The target is a histidine kinase from a Planctomycetota bacterium, or possibly one domain of it. Histidine kinases are signalling proteins that phosphorylate themselves on a histidine. The binder is a nanobody of 112 residues, and both chains are numbered sequentially from their first residue.

Target sequence: MKRQTDAHLEALKQELRVTINELNLLHHPVYPGDPKRIREMELMVAELRQAIGERRALLNAPAPSTPHPG

Starting design: EVQLVESGGGLVQAGGSLRLSCVASGIISRGSELAWYRQPPGNERDWVATIIGTRILYADSVKGRFTVSRDNAKNTLYLQMNSLEPEDTATYYCWDDSNYIWGQGTLVTVSS

Backbone model:
Amino acid sequence: MKRQTDAHLEALKQELRVTINELNLLHHPVYPGDPKRIREMELMVAELRQAIGERRALLNAPAPSTPHPG
Amino acid sequence: EVQLVESGGGLVQAGGSLRLSCVASGIISRGSELAWYRQPPGNERDWVATIIGTRILYADSVKGRFTVSRDNAKNTLYLQMNSLEPEDTATYYCWDDSNYIWGQGTLVTVSS
Repeated sequence: MKRQTDAHLEALKQELRVTINELNLLHHPVYPGDPKRIREMELMVAELRQAIGERRALLNAPAPSTPHPG
Repeated sequence: EVQLVESGGGLVQAGGSLRLSCVASGIISRGSELAWYRQPPGNERDWVATIIGTRILYADSVKGRFTVSRDNAKNTLYLQMNSLEPEDTATYYCWDDSNYIWGQGTLVTVSS
């Protein structure tokens, strides 16, 4: 069975991956990043995770405008 | 209770520009996600762009042509649409993910 690809969800997931990768680089043991930028990235990760969870819940809910088989 | 009202749609020639507005009534909570979707005639509603925190995400079909901005003091989300193509013809909707609400839509028609 194909799982439908949702462009919005995929964009959120990509942005989360980019943000986590950048956050990991800011925790460099020799050249650590600016603490303000680290805090901003941490907040962004939390917001993206919440948005991804909400989008997933929407996609798994019955769609009122989608025809039902049967 | 939050309501969204879109405006700024109209008829425009290909290559033209339009700016859409989405005015939200009520308080947008910290971390709110707002988005633009569009529904072409006879087709499903497609994601266009999302603003979340300080990040703006775009569908591939509009990247480089459309720009989203937000004025938090006015509770307004904007969609600047440049280099419009006939395929951009659709009813454009604003979406508030936190309150699970759609606006009523504003029609954009792009003629060749």

Every structure here is a computed model, and each outcome comes from predicted interface scores, not from a measured affinity.

The starting design sits against helical parts of the target. In CDR2, Leu57 packs on the target's Ala11, Leu12 and Glu15, Ile52 packs on its Glu47 and Leu48, and Thr50 hydrogen-bonds to its His8. The binder's Arg55 forms a salt bridge with the target's Glu15, packs on Met44 and hydrogen-bonds to Thr19. From the framework, Trp47 packs on the target's Ala7, His8 and Ala11, while Tyr37 hydrogen-bonds to His8 and to the target's own Arg55. In CDR3, Tyr100 packs on the target's Leu58. Two acidic binder residues, Glu33 in CDR1 and Asp97 in CDR3, lie close to the target's Glu54, like charge near like charge, although Glu33 also hydrogen-bonds to His8. This design is the first parent sequence; a later one replaces it only when it is predicted to bind better.

Trial 1 makes three changes, I52V + L57R + D97Y. The predicted affinity conferred by I52V + L57R + D97Y trails that of the parent sequence by a wide margin. The model settles on no reliable placement for any of the three new side chains, so their contacts can't be read. In the parent, Leu57 lies against Ala11 and Leu12 of the target, and one plausible reason for the loss is that Arg brings charge to this largely apolar spot. The trial can't separate that from the other two changes. The parent sequence stays as it is.

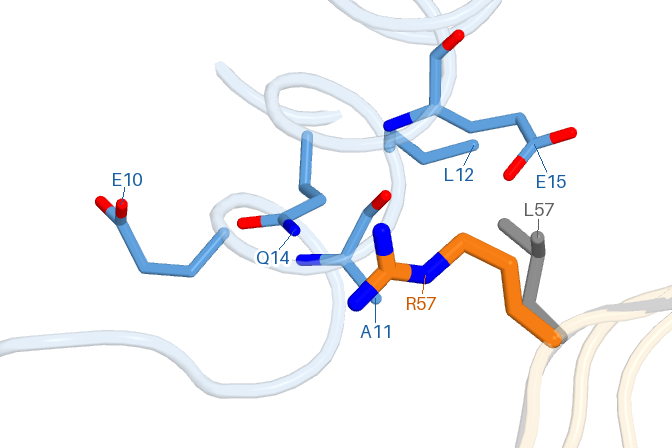
Close-up of L57R laid onto the earlier design's pose, with the old side chain gray, the new one orange and the target's residues, including Ala11, Leu12 and Glu15, blue. Only one of the repeated predictions is pictured each time, with dashes for its possible hydrogen bonds; a bond that most other predictions lack is treated as absent in the text.

Trial 2 changes three neighbours in CDR3, D97E + S98G + Y100R. Variant D97E + S98G + Y100R, scored against the target: a predicted gain in affinity. Arg100 still packs on the target's Leu58, as Tyr100 did. Glu97 makes only light contact with His8, Glu54, Arg55 and Leu58 of the target, and Gly98 grazes Glu54, where Ser98 had no lasting contact. The longer Glu may reach the target's Arg55 more easily than Asp does, but the three changes arrive together and share the credit. All three enter the parent sequence.

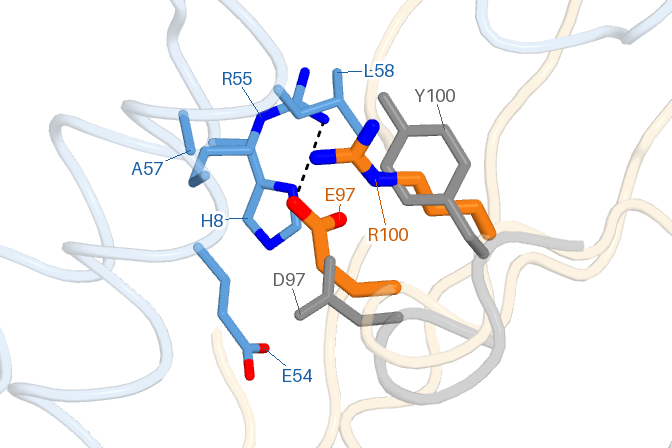
Close-up of D97E and Y100R near the target's His8, Glu54, Arg55 and Leu58.

Trial 3 pairs a CDR2 change with a CDR3 change, I52H + R100I. After I52H + R100I, the binder likely binds much more loosely, according to the prediction. In the parent, Ile52 packs on the target's Glu47 and Leu48, and Arg100 packs on its Leu58. Neither replacement is placed with any confidence. His is more polar than Ile and may suit Leu48 less well, though the R100I change could equally be at fault. Neither change is kept.

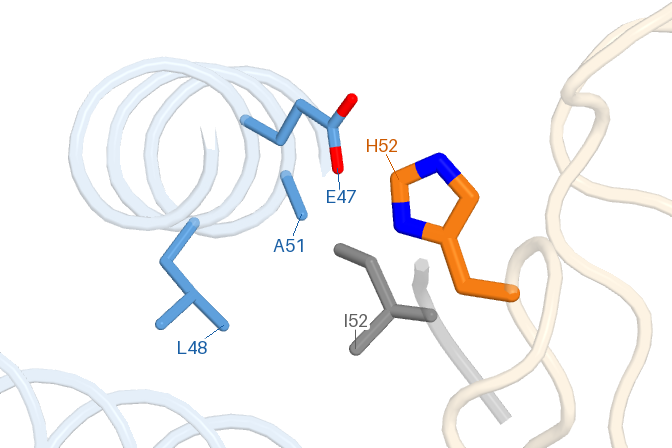
Close-up of I52H near the target's Glu47, Leu48 and Ala51.

Trial 4 tests E33Q + G98R. Status of E33Q + G98R: predicted affinity improved over the parent sequence. Gln33 keeps the hydrogen bond to the target's His8 that Glu33 made, and it no longer sets a negative charge close to the target's Glu54. Removing that repulsion is a reasonable explanation for the gain. Arg98 finds no lasting partner in this model, but its share isn't tested separately. The parent sequence now carries both Gln33 and Arg98.

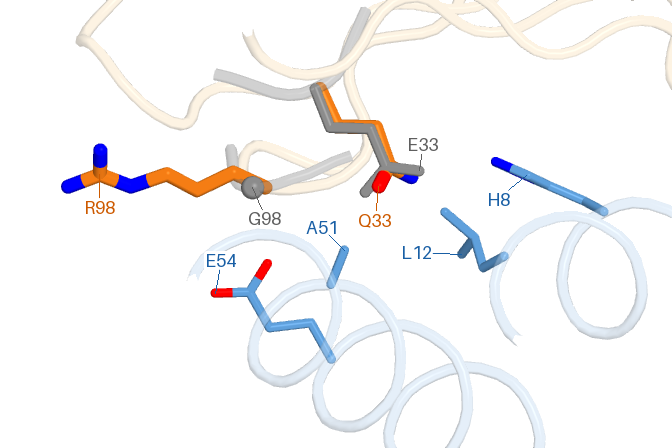
Close-up of E33Q and G98R near the target's His8, Leu12, Ala51 and Glu54.

Trial 5 is a single change, L57W. The predicted affinity conferred by L57W trails that of the parent sequence by a wide margin. Leu57 packs on Ala11, Leu12 and Glu15 of the target; Trp57 has no dependable modelled position there. Trp is apolar too, so greasiness alone doesn't satisfy this site, and its much greater bulk is the likelier problem. Because nothing else changes, the predicted loss belongs to L57W. Leu57 stays.

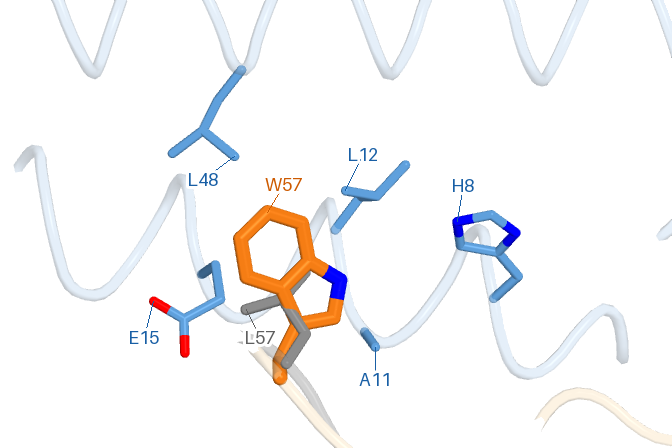
Close-up of L57W near the target's His8, Ala11, Leu12, Glu15 and Leu48.

Trial 6 puts two tyrosines into CDR3, E97Y + R100Y. Variant E97Y + R100Y, scored against the target: a large predicted loss in affinity. In the parent, Glu97 now forms a salt bridge with the target's Arg55, and Arg100 packs on Leu58. Tyr97 instead packs on and hydrogen-bonds to His8, while Tyr100 moves its packing to Glu54. The new contacts apparently don't make up for the lost charge pair, though the two changes can't be told apart. Both are dropped.

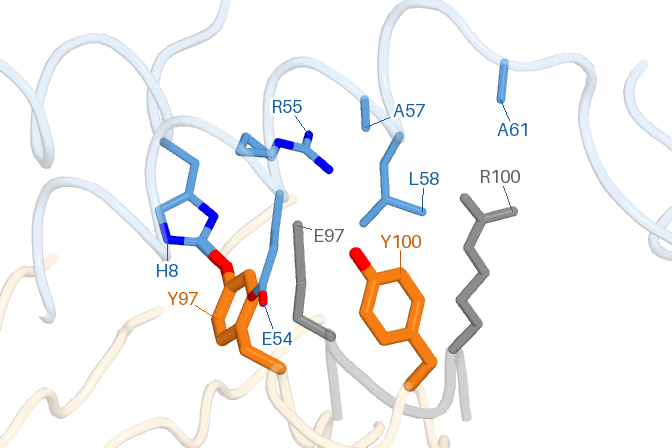
Close-up of E97Y and R100Y near the target's His8, Glu54, Arg55 and Leu58.

Trial 7 makes three changes, G53Q + R55Y + E97D. After G53Q + R55Y + E97D, the binder likely binds far more loosely, by prediction. The parent has Arg55 of the binder in salt bridges with the target's Glu15 and Glu22, Glu97 in one with the target's Arg55, and Gly53 only brushing Met44 and Glu47. None of the three replacements has a trustworthy position. Tyr55 can't carry the positive charge that pairs with those glutamates, which may contribute, but the trial doesn't isolate it. The parent sequence is unchanged.

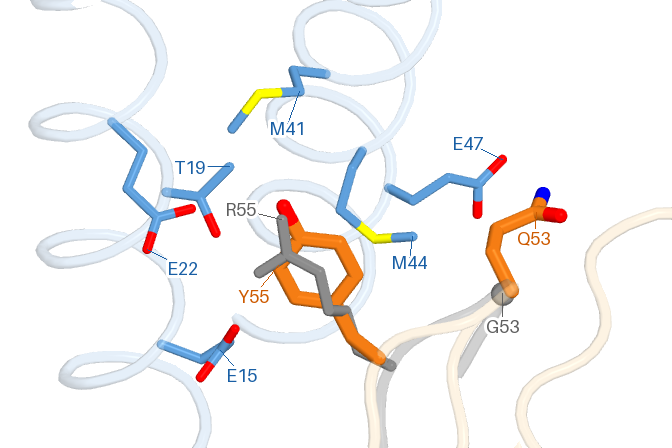
Close-up of R55Y and G53Q near the target's Glu15, Glu22, Met44 and Glu47.

Trial 8 returns to the same CDR2 position with one change, R55I. Status of R55I: predicted affinity improved over the parent sequence. The binder gives up its salt bridges to Glu15 and Glu22 and its hydrogen bond to Thr19. In return, Ile55 packs on Glu15, Met44 and Leu48 of the target. A compact apolar side chain probably suits Met44 and Leu48 better than a charged one. Elsewhere, Gln33 gains hydrogen bonds to Glu54 and to the backbone of Ala51, and Glu97 packs on Glu54, while Ile52 loses its packing on Leu48. The gain belongs to R55I alone, and Ile55 joins the parent sequence.

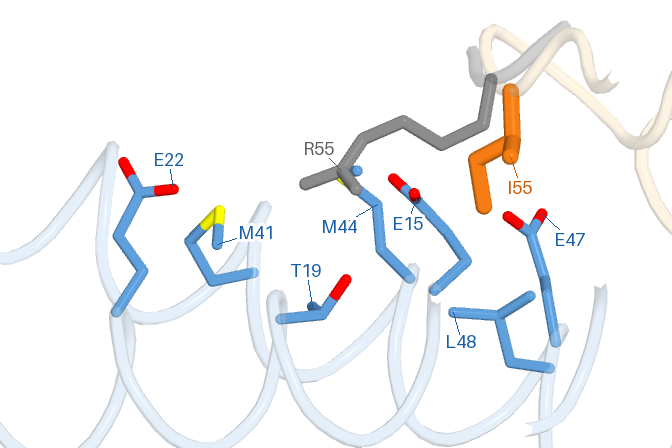
Close-up of R55I near the target's Glu15, Glu22, Met44 and Leu48.

Trial 9 tests T50Q + L57I in CDR2. The predicted affinity conferred by T50Q + L57I trails that of the parent sequence by a wide margin. At the changed positions little seems different: Gln50 still packs on and hydrogen-bonds to His8, and Ile57 still packs on Ala11, Leu12 and Glu15 of the target. The losses appear elsewhere. Gln33 no longer hydrogen-bonds to His8 or to the backbone of Ala51, and Glu97 no longer packs on Glu54. Why these two changes should disturb those residues isn't clear from the contacts. Thr50 and Leu57 remain.

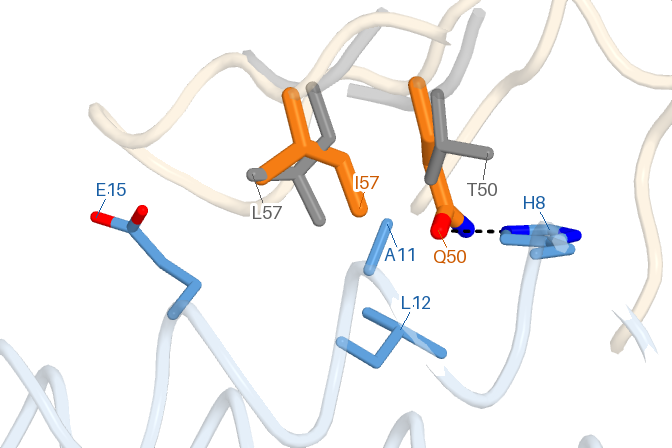
Close-up of L57I and T50Q near the target's His8, Ala11, Leu12 and Glu15.

Trial 10 combines I55F + N99A. Variant I55F + N99A, scored against the target: a large predicted loss in affinity. Phe55 packs on the same target residues as Ile55, namely Glu15, Met44 and Leu48, and residue 99 has no lasting contact before or after. However, the whole pose shifts and Glu97 loses its packing on Glu54. The larger Phe may fit only if the binder moves, though N99A hasn't been ruled out as a cause. Ile55 and Asn99 stay.

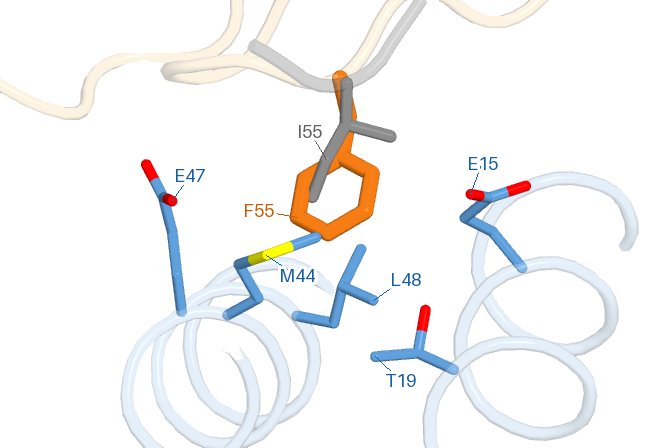
Close-up of I55F near the target's Glu15, Met44, Glu47 and Leu48.

Trial 11 changes one residue in CDR2 and one in CDR3, G53N + R98G. After G53N + R98G, the binder likely binds tighter, by prediction. Asn53 packs on and hydrogen-bonds to the target's Glu47, where Gly53 had no lasting contact. At the same time the binder loses the salt bridge that Arg98 had come to form with Glu54, and Gly98 only skims that residue. The polar Asn side chain offers Glu47 a partner that Gly can't, which may outweigh the lost charge pair. The two effects aren't separated. The parent sequence takes both changes, so position 98 is Gly again.

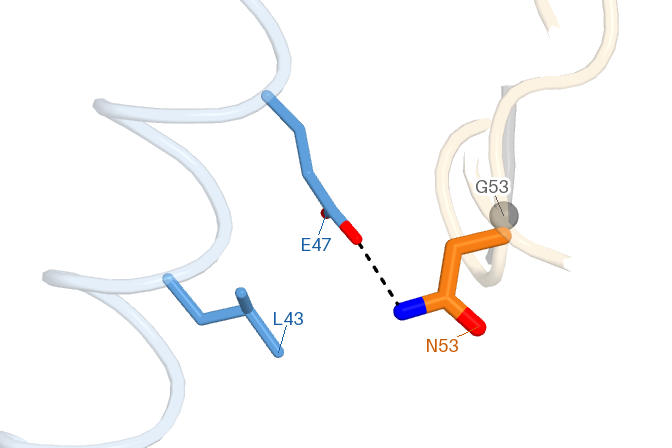
Close-up of G53N near the target's Leu43 and Glu47.

Trial 12 is a single change, E97D. Status of E97D: predicted affinity greatly diminished versus the parent sequence. Glu97 packs on the target's Glu54 and Arg55 and forms a salt bridge with that Arg55. Asp97 keeps the negative charge but loses the salt bridge, leaving like charge close to Glu54. Gln33 also loses its hydrogen bonds to Glu54 and to the backbone of Ala51. Asp is one carbon shorter, and the likely reading is that it can't hold Arg55 as Glu does. Glu97 stays.

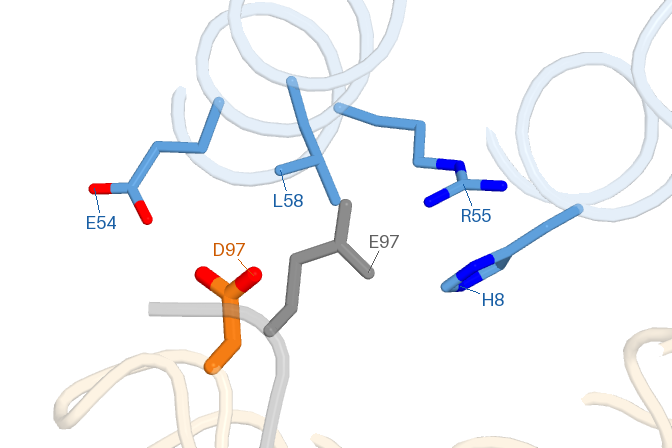
Close-up of E97D near the target's His8, Glu54, Arg55 and Leu58.

Trial 13 adds two positive charges, T54K + N99R. The predicted affinity conferred by T54K + N99R roughly equals that of the parent sequence. Thr54 only grazes the target's Met44, and Lys54 has no lasting contact at all; residue 99 has none either way. With so little interface at either position, a near-neutral result is unsurprising. The parent sequence keeps Thr54 and Asn99.

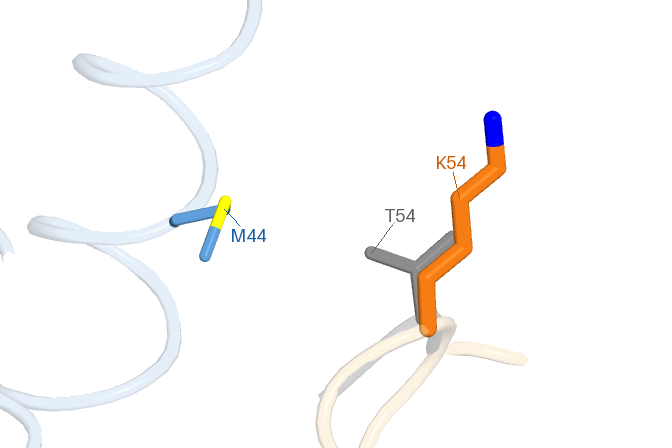
Close-up of T54K near the target's Met44.

Trial 14 makes one change, E97Y. Variant E97Y, scored against the target: a large predicted loss in affinity. Glu97 holds the target's Arg55 in a salt bridge and packs on Glu54, whereas Tyr97 can't be placed reliably. Tyr is larger and aromatic but has no negative charge to pair with Arg55, which probably matters most. This time the change stands alone, so the loss is its own. Glu97 remains.

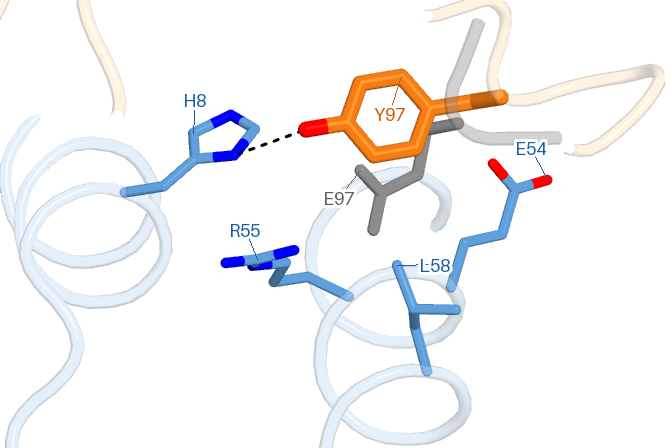
Close-up of E97Y near the target's His8, Glu54, Arg55 and Leu58.

Trial 15 tests G98E + R100L in CDR3. After G98E + R100L, the binder likely binds much more loosely, by prediction. Arg100 packs on the target's Leu58, but Leu100 scarcely reaches it. Glu98 touches Glu54 no more firmly than Gly98 did. Leu is shorter than Arg, so the lost packing may reflect reach, although an added negative charge near Glu54 could also hurt. Neither change is carried forward.

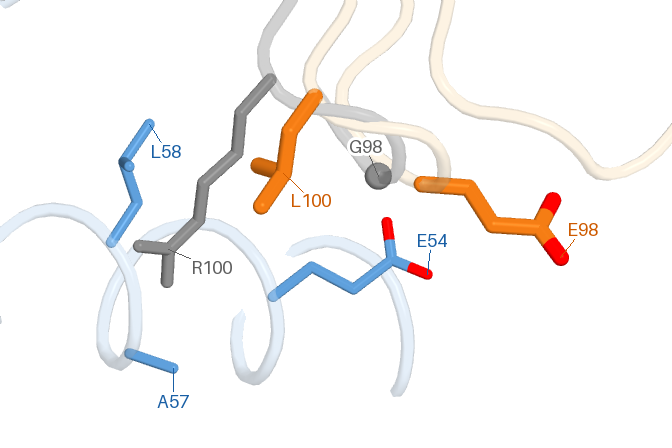
Close-up of R100L and G98E near the target's Glu54, Ala57 and Leu58.

Trial 16 makes one change in CDR1, L34M. Status of L34M: predicted affinity roughly retained from the parent sequence. Neither Leu34 nor Met34 has a lasting contact with the target, and both are apolar and similar in size, so a small effect is reasonable. Ile52 gains some packing on the target's Ala51, without a clear benefit. Leu34 stays.

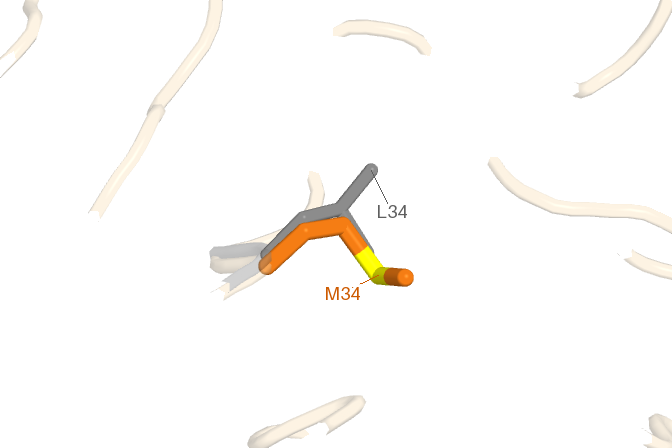
Close-up of L34M, with no target residue near enough to be drawn.

Trial 17 combines I52Y + W95K. The predicted affinity conferred by I52Y + W95K trails that of the parent sequence by a wide margin. Tyr52 packs on the target's Glu47 and Ala51, which Ile52 only lightly touched. Trp95, however, packed on Leu58, and Lys95 instead brings positive charge close to the target's Arg55. That repulsion may explain part of the loss. Glu97 also stops packing on Glu54 and Arg55, and Gln33 on Ala51. Both changes are dropped.

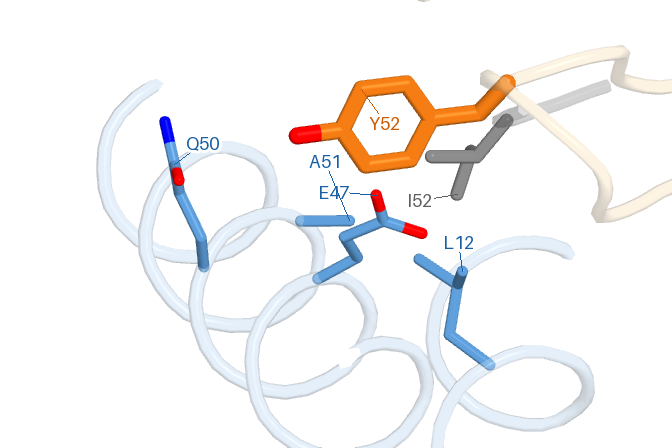
Close-up of I52Y near the target's Leu12, Glu47, Gln50 and Ala51.

Trial 18 tests W95T + G98K. Variant W95T + G98K, scored against the target: a large predicted loss in affinity. Lys98 packs on Glu54 and forms a salt bridge with it, and Ile55 gains packing on Glu15. Against that, Thr95 has no lasting contact where Trp95 packed on Leu58, and Gln33 loses its hydrogen bonds to His8, Glu54 and the backbone of Ala51. The small Thr probably can't cover Leu58 as Trp does. The parent sequence stays as trial 11 left it.

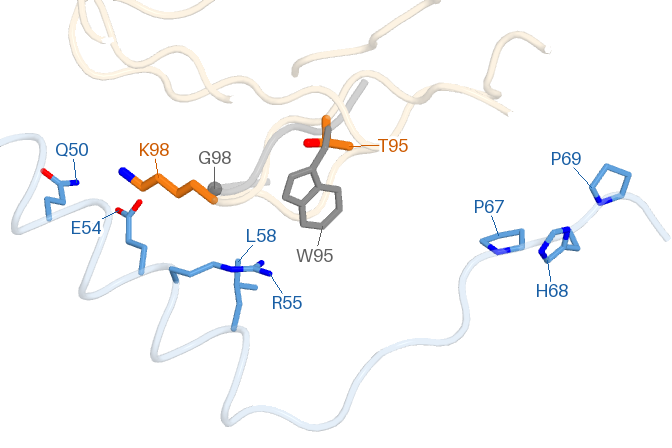
Close-up of W95T and G98K near the target's Glu54, Arg55, Leu58 and Pro67.

That makes the product of trial 11 the best design overall, with a large predicted improvement over the starting one. It differs from the start by E33Q + G53N + R55I + D97E + S98G + Y100R.

Final design: EVQLVESGGGLVQAGGSLRLSCVASGIISRGSQLAWYRQPPGNERDWVATIINTIILYADSVKGRFTVSRDNAKNTLYLQMNSLEPEDTATYYCWDEGNRIWGQGTLVTVSS

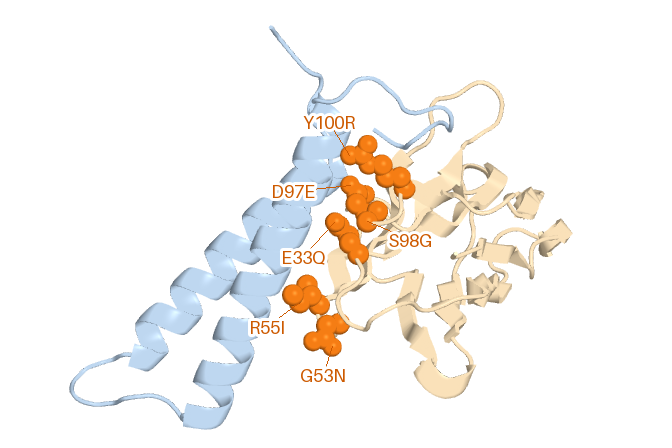
The whole final complex, with the target pale blue, the binder pale orange and the side chains that differ from the start shown as orange spheres.

What the predictions favor is a binder that matches a mixed surface, apolar in places and charged in others. The clearest case is position 97, where Glu pairs with the target's Arg55; Asp and Tyr each cost a great deal when tried alone. Position 55 favors Ile against Met44 and Leu48: it beats Arg on its own, while Tyr and Phe fail only in company with other changes. Position 57 favors Leu against Ala11 and Leu12. Trp fails there by itself, and Arg and Ile fail in combinations.

Other preferences are less certain because changes came together. Gln33 appears to suit His8, Glu54 and Ala51 better than an acid does, and Asn53 gives Glu47 a polar partner. Trp95 and Arg100 both cover Leu58, and every later trial that replaces either one loses. Ile52 is best left alone, since Val, His and Tyr all appear in losing combinations. Thr50, Tyr37 and Trp47 complete the contacts around His8, and Trp102 packs on Pro67. Position 98 gives no clear rule: Gly and Arg both appear in gains, and even a salt bridge from Lys98 doesn't rescue the loss of Trp95. Positions 34 and 54 tolerate the changes tried, as does 99 when Arg replaces Asn.

The things to avoid are acidic side chains that crowd Glu54 without reaching Arg55, positive charge beside Arg55, and bulk at position 57. A new contact is also no guarantee of a gain, since several losing variants make one while loosening the network around Gln33 and Glu97.